The target is ribonuclease D from Hyphomicrobiales, possibly a single domain of it.

Target sequence: MRRGVDRDPATLPKLDKPRGNGNTGATVELLKVLLRMTSEKHAVASKVIATVDDLEQIAADDEADVAAMHGWRRELFGESALALKHGKLALAIEKGRVIGTERK

Starting nanobody, numbered sequentially along the chain: QVQLVESGGGLVQPGGSLRLSCAASGFTLSSYMMGWFRQDPGKEREFVAALFPRSGSAAYADSVKGRFTISRDNAKNTLYLQMNNPKPEDTAVYYCARGDYSSPLSIFNGYYYWGQGTQVTVSS

Modelled complex:
Amino acid sequence: MRRGVDRDPATLPKLDKPRGNGNTGATVELLKVLLRMTSEKHAVASKVIATVDDLEQIAADDEADVAAMHGWRRELFGESALALKHGKLALAIEKGRVIGTERK
Amino acid sequence: QVQLVESGGGLVQPGGSLRLSCAASGFTLSSYMMGWFRQDPGKEREFVAALFPRSGSAAYADSVKGRFTISRDNAKNTLYLQMNNPKPEDTAVYYCARGDYSSPLSIFNGYYYWGQGTQVTVSS
Repeated sequence: MRRGVDRDPATLPKLDKPRGNGNTGATVELLKVLLRMTSEKHAVASKVIATVDDLEQIAADDEADVAAMHGWRRELFGESALALKHGKLALAIEKGRVIGTERK
Repeated sequence: QVQLVESGGGLVQPGGSLRLSCAASGFTLSSYMMGWFRQDPGKEREFVAALFPRSGSAAYADSVKGRFTISRDNAKNTLYLQMNNPKPEDTAVYYCARGDYSSPLSIFNGYYYWGQGTQVTVSS
């Protein structure tokens, strides 16, 4: 009485760490640029508006329940963050400055 | 025709209180982001507080949070800054400013209208 078959899928190799979205890291970096632009434009410190953890959650979920998506933080930043995520706002460089532009 | 006129500055003792006013004309104050800034001679203006029209909530610089309160009186079209427990480092010229909500996205808006300023001096 013996078994000679490999029936355990748990022994299969795993290539990478768990994630939800293949490009969330790049999205977070764009959100960081937007946060810096917002902070400089409105003279409000970035850390008061959003943390990196807030940005990571926003990147993964439009309905993220983080401080940056409520109240004045949403008015100042969160609405623009959603616009950027969904291609309604783009970031570009023009004459050596990072700018925002609306997209259709 | 947009005008912002600050008043209520003066000398105040540390630990006392002072209330600044900004009378607005030529626009409805509650429809715009409104802010208070302060400046020492030869330095850049520093953010103090802002009041946001849609949420009705306020943002504060860390240096004043818990001590200063921004508010408005819509009937008088007037913005206020209540300065409680002022410190010598709060000595500055204080300016009222209006943001421009020409776009629903804040990245396209900025502070374009400023008052003449009112001096606040906190004695040591």

All structures and outcomes here are computed predictions, not laboratory measurements.

The first candidate puts glutamate in place of the nanobody's Asn109, a CDR3 residue whose backbone hydrogen-bonds to the target's His42. It is expected to be a weaker binder than the starting design. No reliable pose emerges, and since glutamate could make the same backbone bond, the contacts leave the loss unexplained.

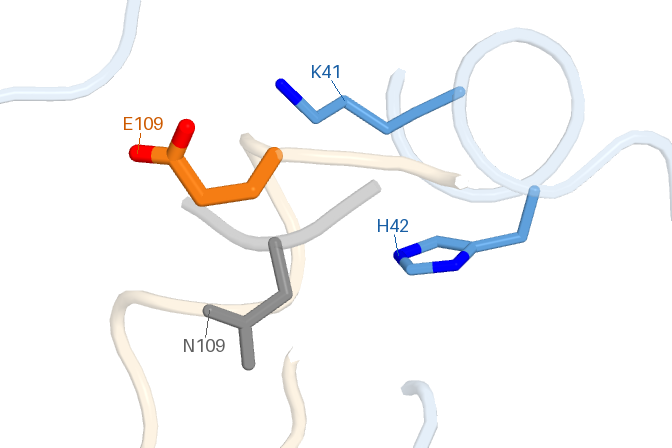
Glutamate at 109, overlaid on the earlier pose near Lys41 and His42, with the old side chain gray, the new one orange and target residues blue. Each close-up shows one of several predicted models, with close polar atoms joined by dashes; some don't hold up in repeat predictions, and the text doesn't count them.

Next comes lysine in place of Ser55 in CDR2. The serine lies against target Gly71 and hydrogen-bonds to target Glu75 through both backbone and side chain. By the model, this candidate is far less likely to bind, and its placement is uncertain. A positive charge near glutamate looks attractive, but lysine probably cannot reproduce the hydroxyl's short-range bond.

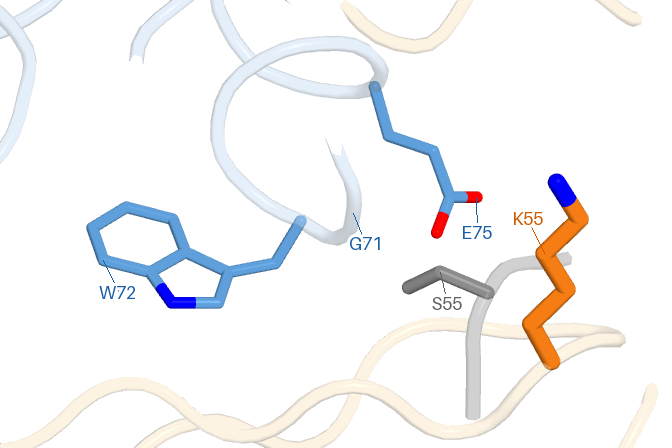
Lysine at 55, overlaid on the earlier pose near Gly71, Trp72 and Glu75.

Threonine in place of Ile107 alters a CDR3 side chain that rests on the target's Leu34, Met37 and Leu89. The mutation is expected to reduce affinity sharply. The model finds no convincing pose, plausibly because a smaller, polar residue covers this greasy patch poorly.

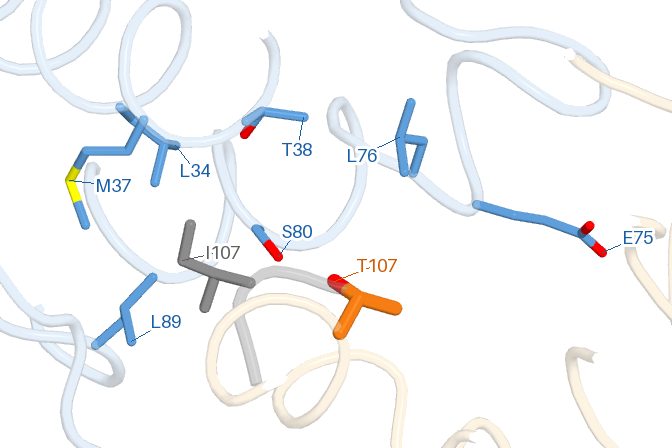
Threonine at 107 with target Leu34, Met37 and Leu89.

In CDR2, Ala58 makes a backbone hydrogen bond to target Trp72. With threonine in its place, the nanobody is expected to be a much weaker binder. The pose becomes uncertain; a branched side chain may disturb the local backbone.

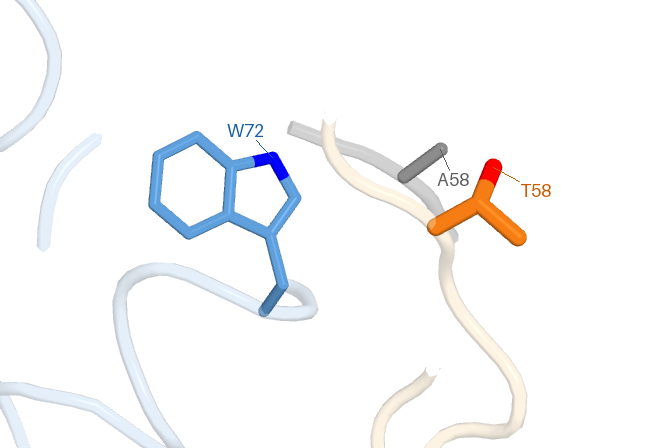
Threonine at 58 beside target Trp72.

Another CDR2 candidate has isoleucine in place of Phe52, whose ring contacts target Trp72, Glu75 and Leu76. The model makes it far less likely to bind and gives no dependable pose. Isoleucine is hydrophobic too, but may lack the breadth to span these residues.

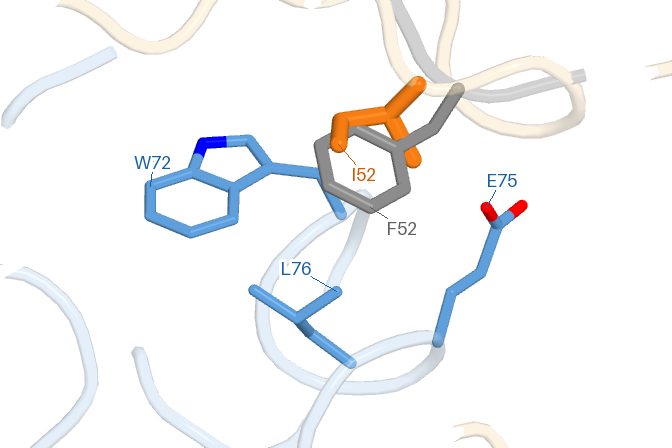
Isoleucine at 52 with target Trp72, Glu75 and Leu76.

Valine in place of Ser55 returns to the contact with target Gly71 and Glu75. A large drop in affinity is expected. No pose can be trusted, and because valine is fairly compact, the missing hydroxyl may matter as well as size.

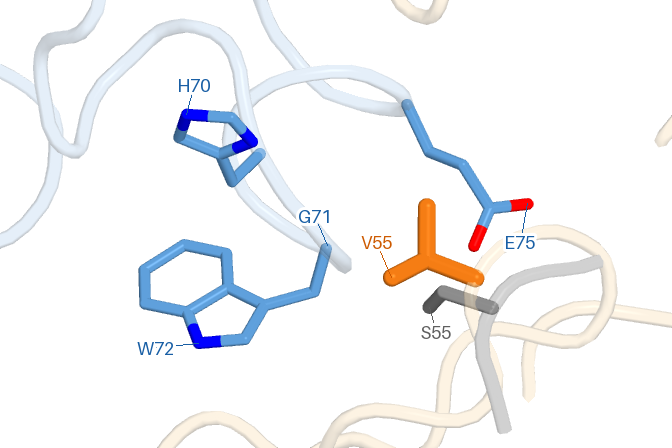
Valine at 55, overlaid on the earlier pose near Gly71, Trp72 and Glu75.

Ser57 in CDR2 touches target Trp72 and hydrogen-bonds to its backbone. With phenylalanine in its place, expected affinity is about the same, so the starting design remains the current lead. The ring meets target Val44 and Trp72, but the hydrogen bond goes, and the pose shifts so that the nanobody's Phe52 leaves Trp72. Gains and losses seem to cancel.

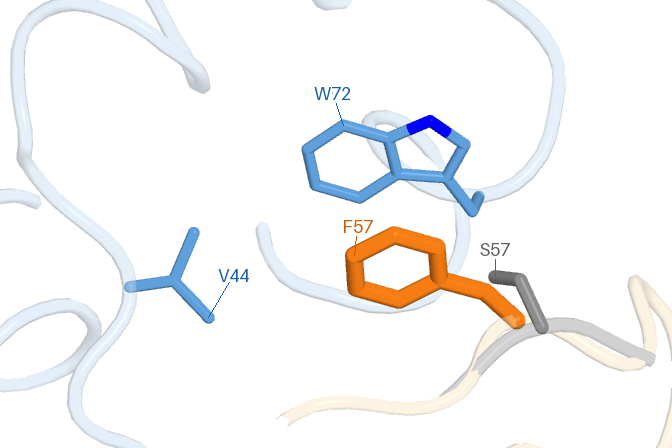
Phenylalanine at 57 near target Val44 and Trp72, with the old binder overlaid on the new pose.

Glutamate in place of Tyr111 changes a CDR3 residue that only grazes target His42. This candidate is expected to be a stronger binder and becomes the current lead. Glu111 merely brushes target Lys41, though their opposite charges may help. Elsewhere in the loop, Pro104 gains the target's Ser80 and Ala83, Leu105 moves from target Ala83 to Thr101, and Ser106 loses its hydrogen bonds. The benefit may come from this rearrangement.

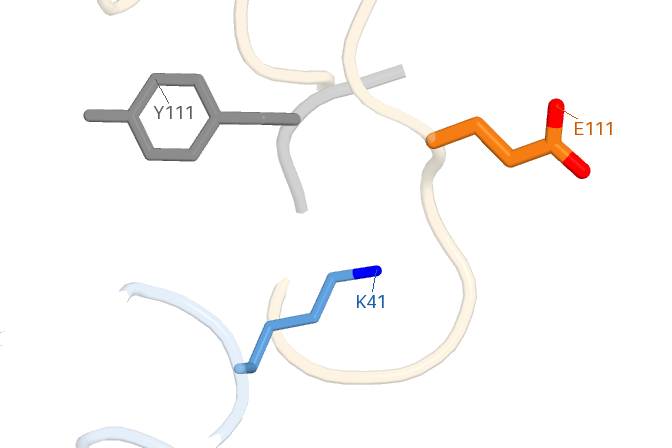
Glutamate at 111 near target Lys41, with the old binder overlaid on the new pose.

Building on Glu111, the next candidate has leucine in place of Tyr101, a CDR3 residue that lies on target Glu75 and hydrogen-bonds to its backbone and side chain. The mutation is expected to enhance affinity and joins the current lead. Leucine keeps the packing without those bonds, suggesting that a nonpolar fit against the glutamate's carbon stem matters more here.

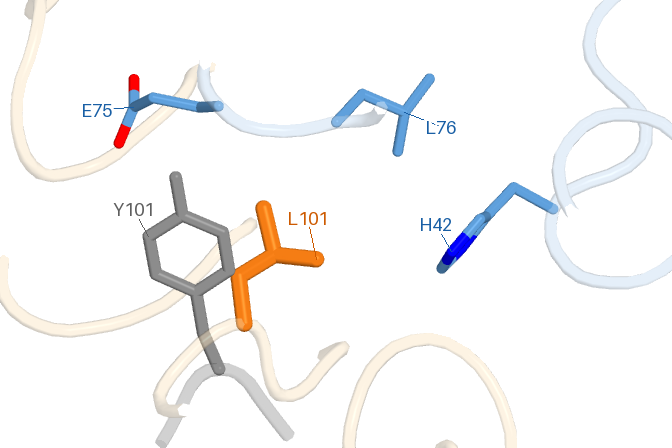
Leucine at 101 with target His42, Glu75 and Leu76.

Leucine in place of Phe52 again removes the ring bridging target Trp72, Glu75 and Leu76. Compared with the current lead, it is expected to be a far weaker binder. Leucine reaches Trp72 and Glu75 but misses Leu76, and the nanobody's Leu101 loses Glu75. Together with the isoleucine result, this suggests the site needs a broad aromatic face.

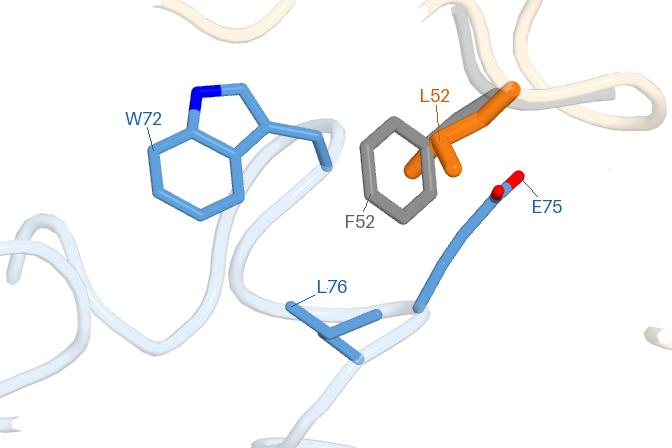
Leucine at 52 with target Trp72, Glu75 and Leu76.

Met33 in CDR1 rests against target Leu76 in the current lead. Isoleucine in its place leaves the nanobody less likely to bind, by the model. The new residue makes no lasting target contact, and added CDR3 packing does not compensate. Methionine's longer, flexible chain probably supplies useful reach.

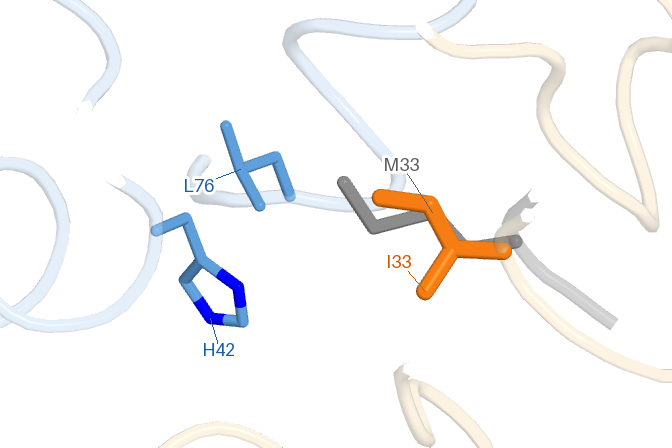
Isoleucine at 33 with target His42 and Leu76.

Arginine in place of Ser55 offers another side chain where serine meets target Gly71 and bonds to Glu75. It is expected to reduce affinity. Arginine scarcely touches Glu75, and the hydrogen bonds disappear. All the replacements tried here point to a need for a small hydroxyl-bearing residue.

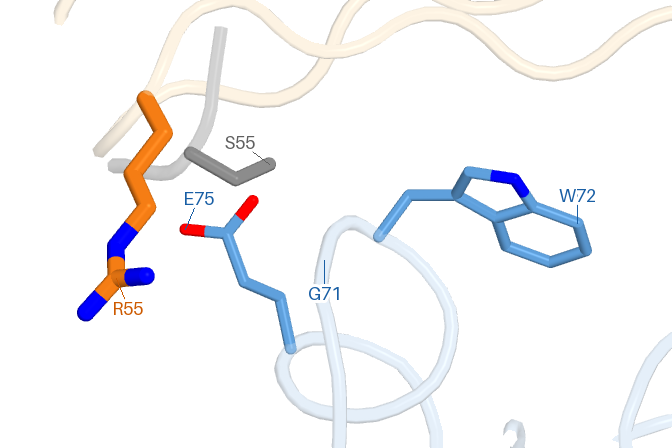
Arginine at 55 with target Gly71, Trp72 and Glu75.

Pro53 in CDR2 has only a glancing contact with target Glu75. With serine in its place, the candidate is expected to be a weaker binder. Yet the serine hydrogen-bonds to Glu75 through both backbone and side chain. Losing proline's stiffening of the loop may cost more than these bonds return.

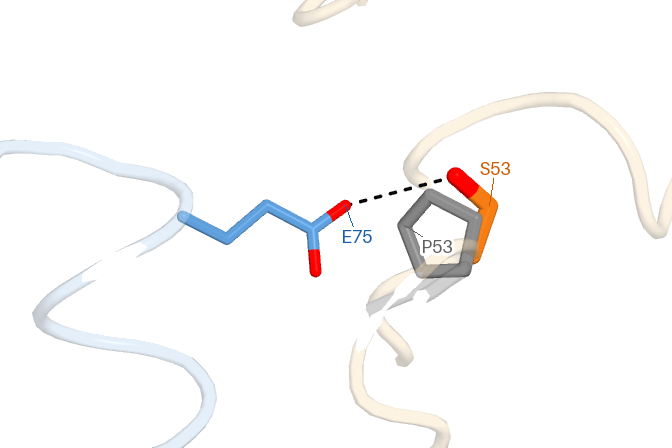
Serine at 53 beside target Glu75.

Glutamine in place of Phe108 removes a CDR3 ring that now sits on target Leu34, Met37 and Leu89, with a backbone hydrogen bond to Lys41. By the model, this candidate is more likely to bind, and it takes over as the current lead. Glutamine keeps Leu34 and hydrogen-bonds to target Thr38, while the nanobody's Pro104 picks up Leu89. An amide on a carbon stem seems to suit this partly polar spot.

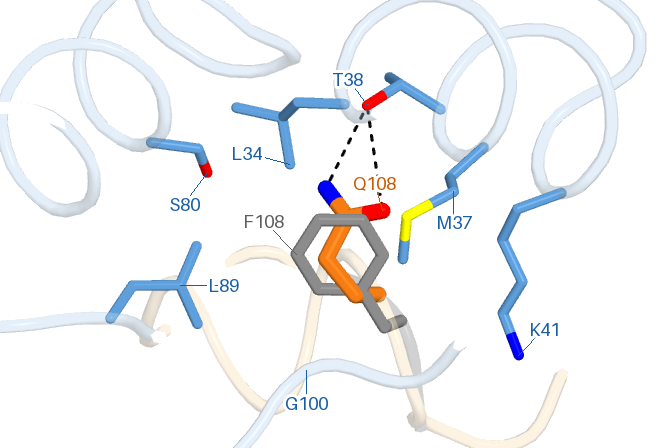
Glutamine at 108 with target Leu34, Met37, Thr38 and Leu89.

Glutamine in place of Leu101 changes the residue lying against target Glu75. Affinity is expected to fall. Gln101 holds no steady contact with the target, and the nanobody's Pro104 loses target Leu89. As with tyrosine, a polar tip appears less useful here than leucine's nonpolar surface.

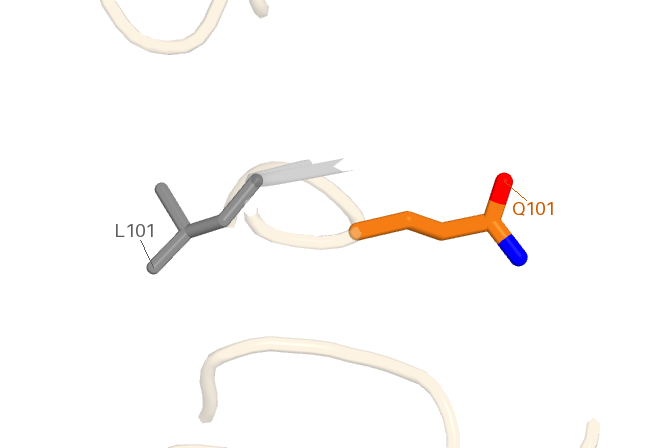
Glutamine at 101, with the old binder overlaid on the new pose and no target residue near enough to draw.

Tyr112 in CDR3 both lies against target His42 and hydrogen-bonds to it. Leucine in its place is expected to make a much weaker binder. The model cannot place it reliably, perhaps because leucine offers the histidine neither a ring nor a hydroxyl.

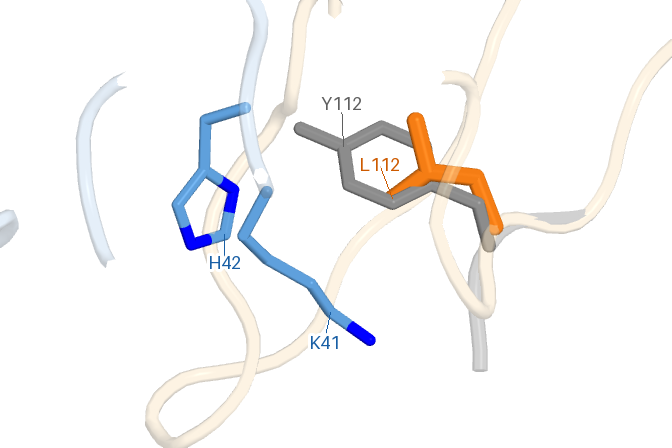
Leucine at 112, overlaid on the earlier pose near Lys41 and His42.

Methionine in place of Ala59 lengthens a CDR2 side chain that touches target Trp72. The mutation is expected to reduce affinity greatly. Methionine keeps Trp72 and reaches target Val44, but the framework residues Phe37 and Phe47 lose target Ala43 and Val44, respectively. The added bulk probably displaces that framework packing.

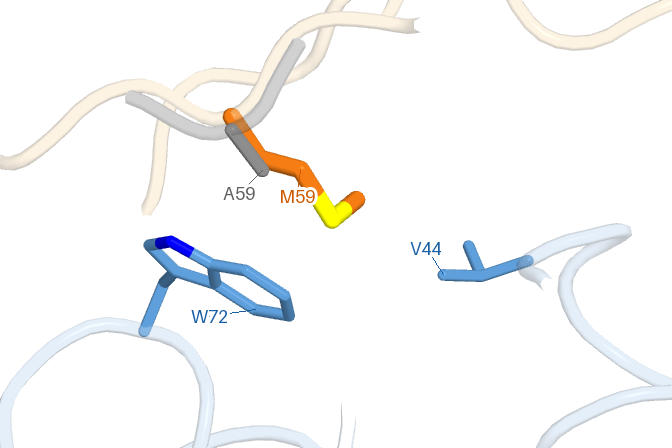
Methionine at 59 with target Val44 and Trp72.

The best design overall carries Leu101, Gln108 and Glu111. It is expected to be a much stronger binder than the starting nanobody, and its interface is modelled with confidence.

Final sequence: QVQLVESGGGLVQPGGSLRLSCAASGFTLSSYMMGWFRQDPGKEREFVAALFPRSGSAAYADSVKGRFTISRDNAKNTLYLQMNNPKPEDTAVYYCARGDLSSPLSIQNGEYYWGQGTQVTVSS

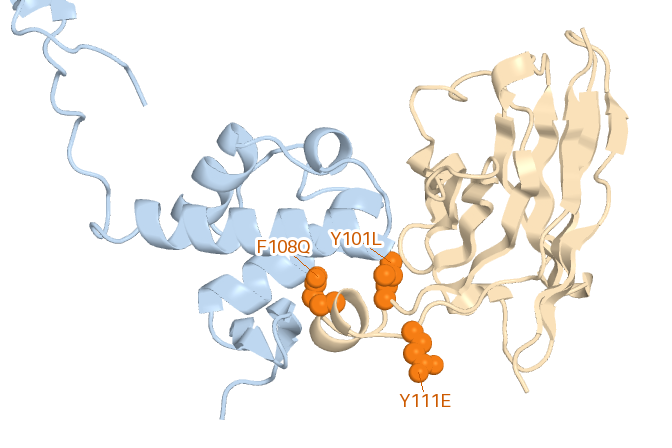
The final complex, with the target pale blue, the binder pale orange and the mutated side chains as orange spheres.

Around the target's Trp72, Glu75 and Leu76, the predictions favor an aromatic ring at nanobody position 52, a small hydroxyl at 55 and nonpolar leucine at 101, with Arg54 forming a salt bridge to Glu75. They also favor keeping Met33, a rigid Pro53 and small alanines at 58 and 59, while framework Phe37 and Phe47 cover the target's Ala43 and Val44.

Along the rest of CDR3, the model prefers hydrophobic isoleucine at 107, glutamine at 108 to meet target Leu34 and Thr38, glutamate over tyrosine at 111, and tyrosine at 112 against target His42. Pro104 covers the target's Ser80, Ala83 and Leu89, and Leu105 lies along its strand from Gly100 to Glu102.

The predictions argue against swapping the rings at 52 and 112 for aliphatic chains, crowding position 59, placing glutamate at 109, or trading Ser55 for a long basic residue just because Glu75 is near. An added contact or hydrogen bond seems to help only when the surrounding loops keep their fit.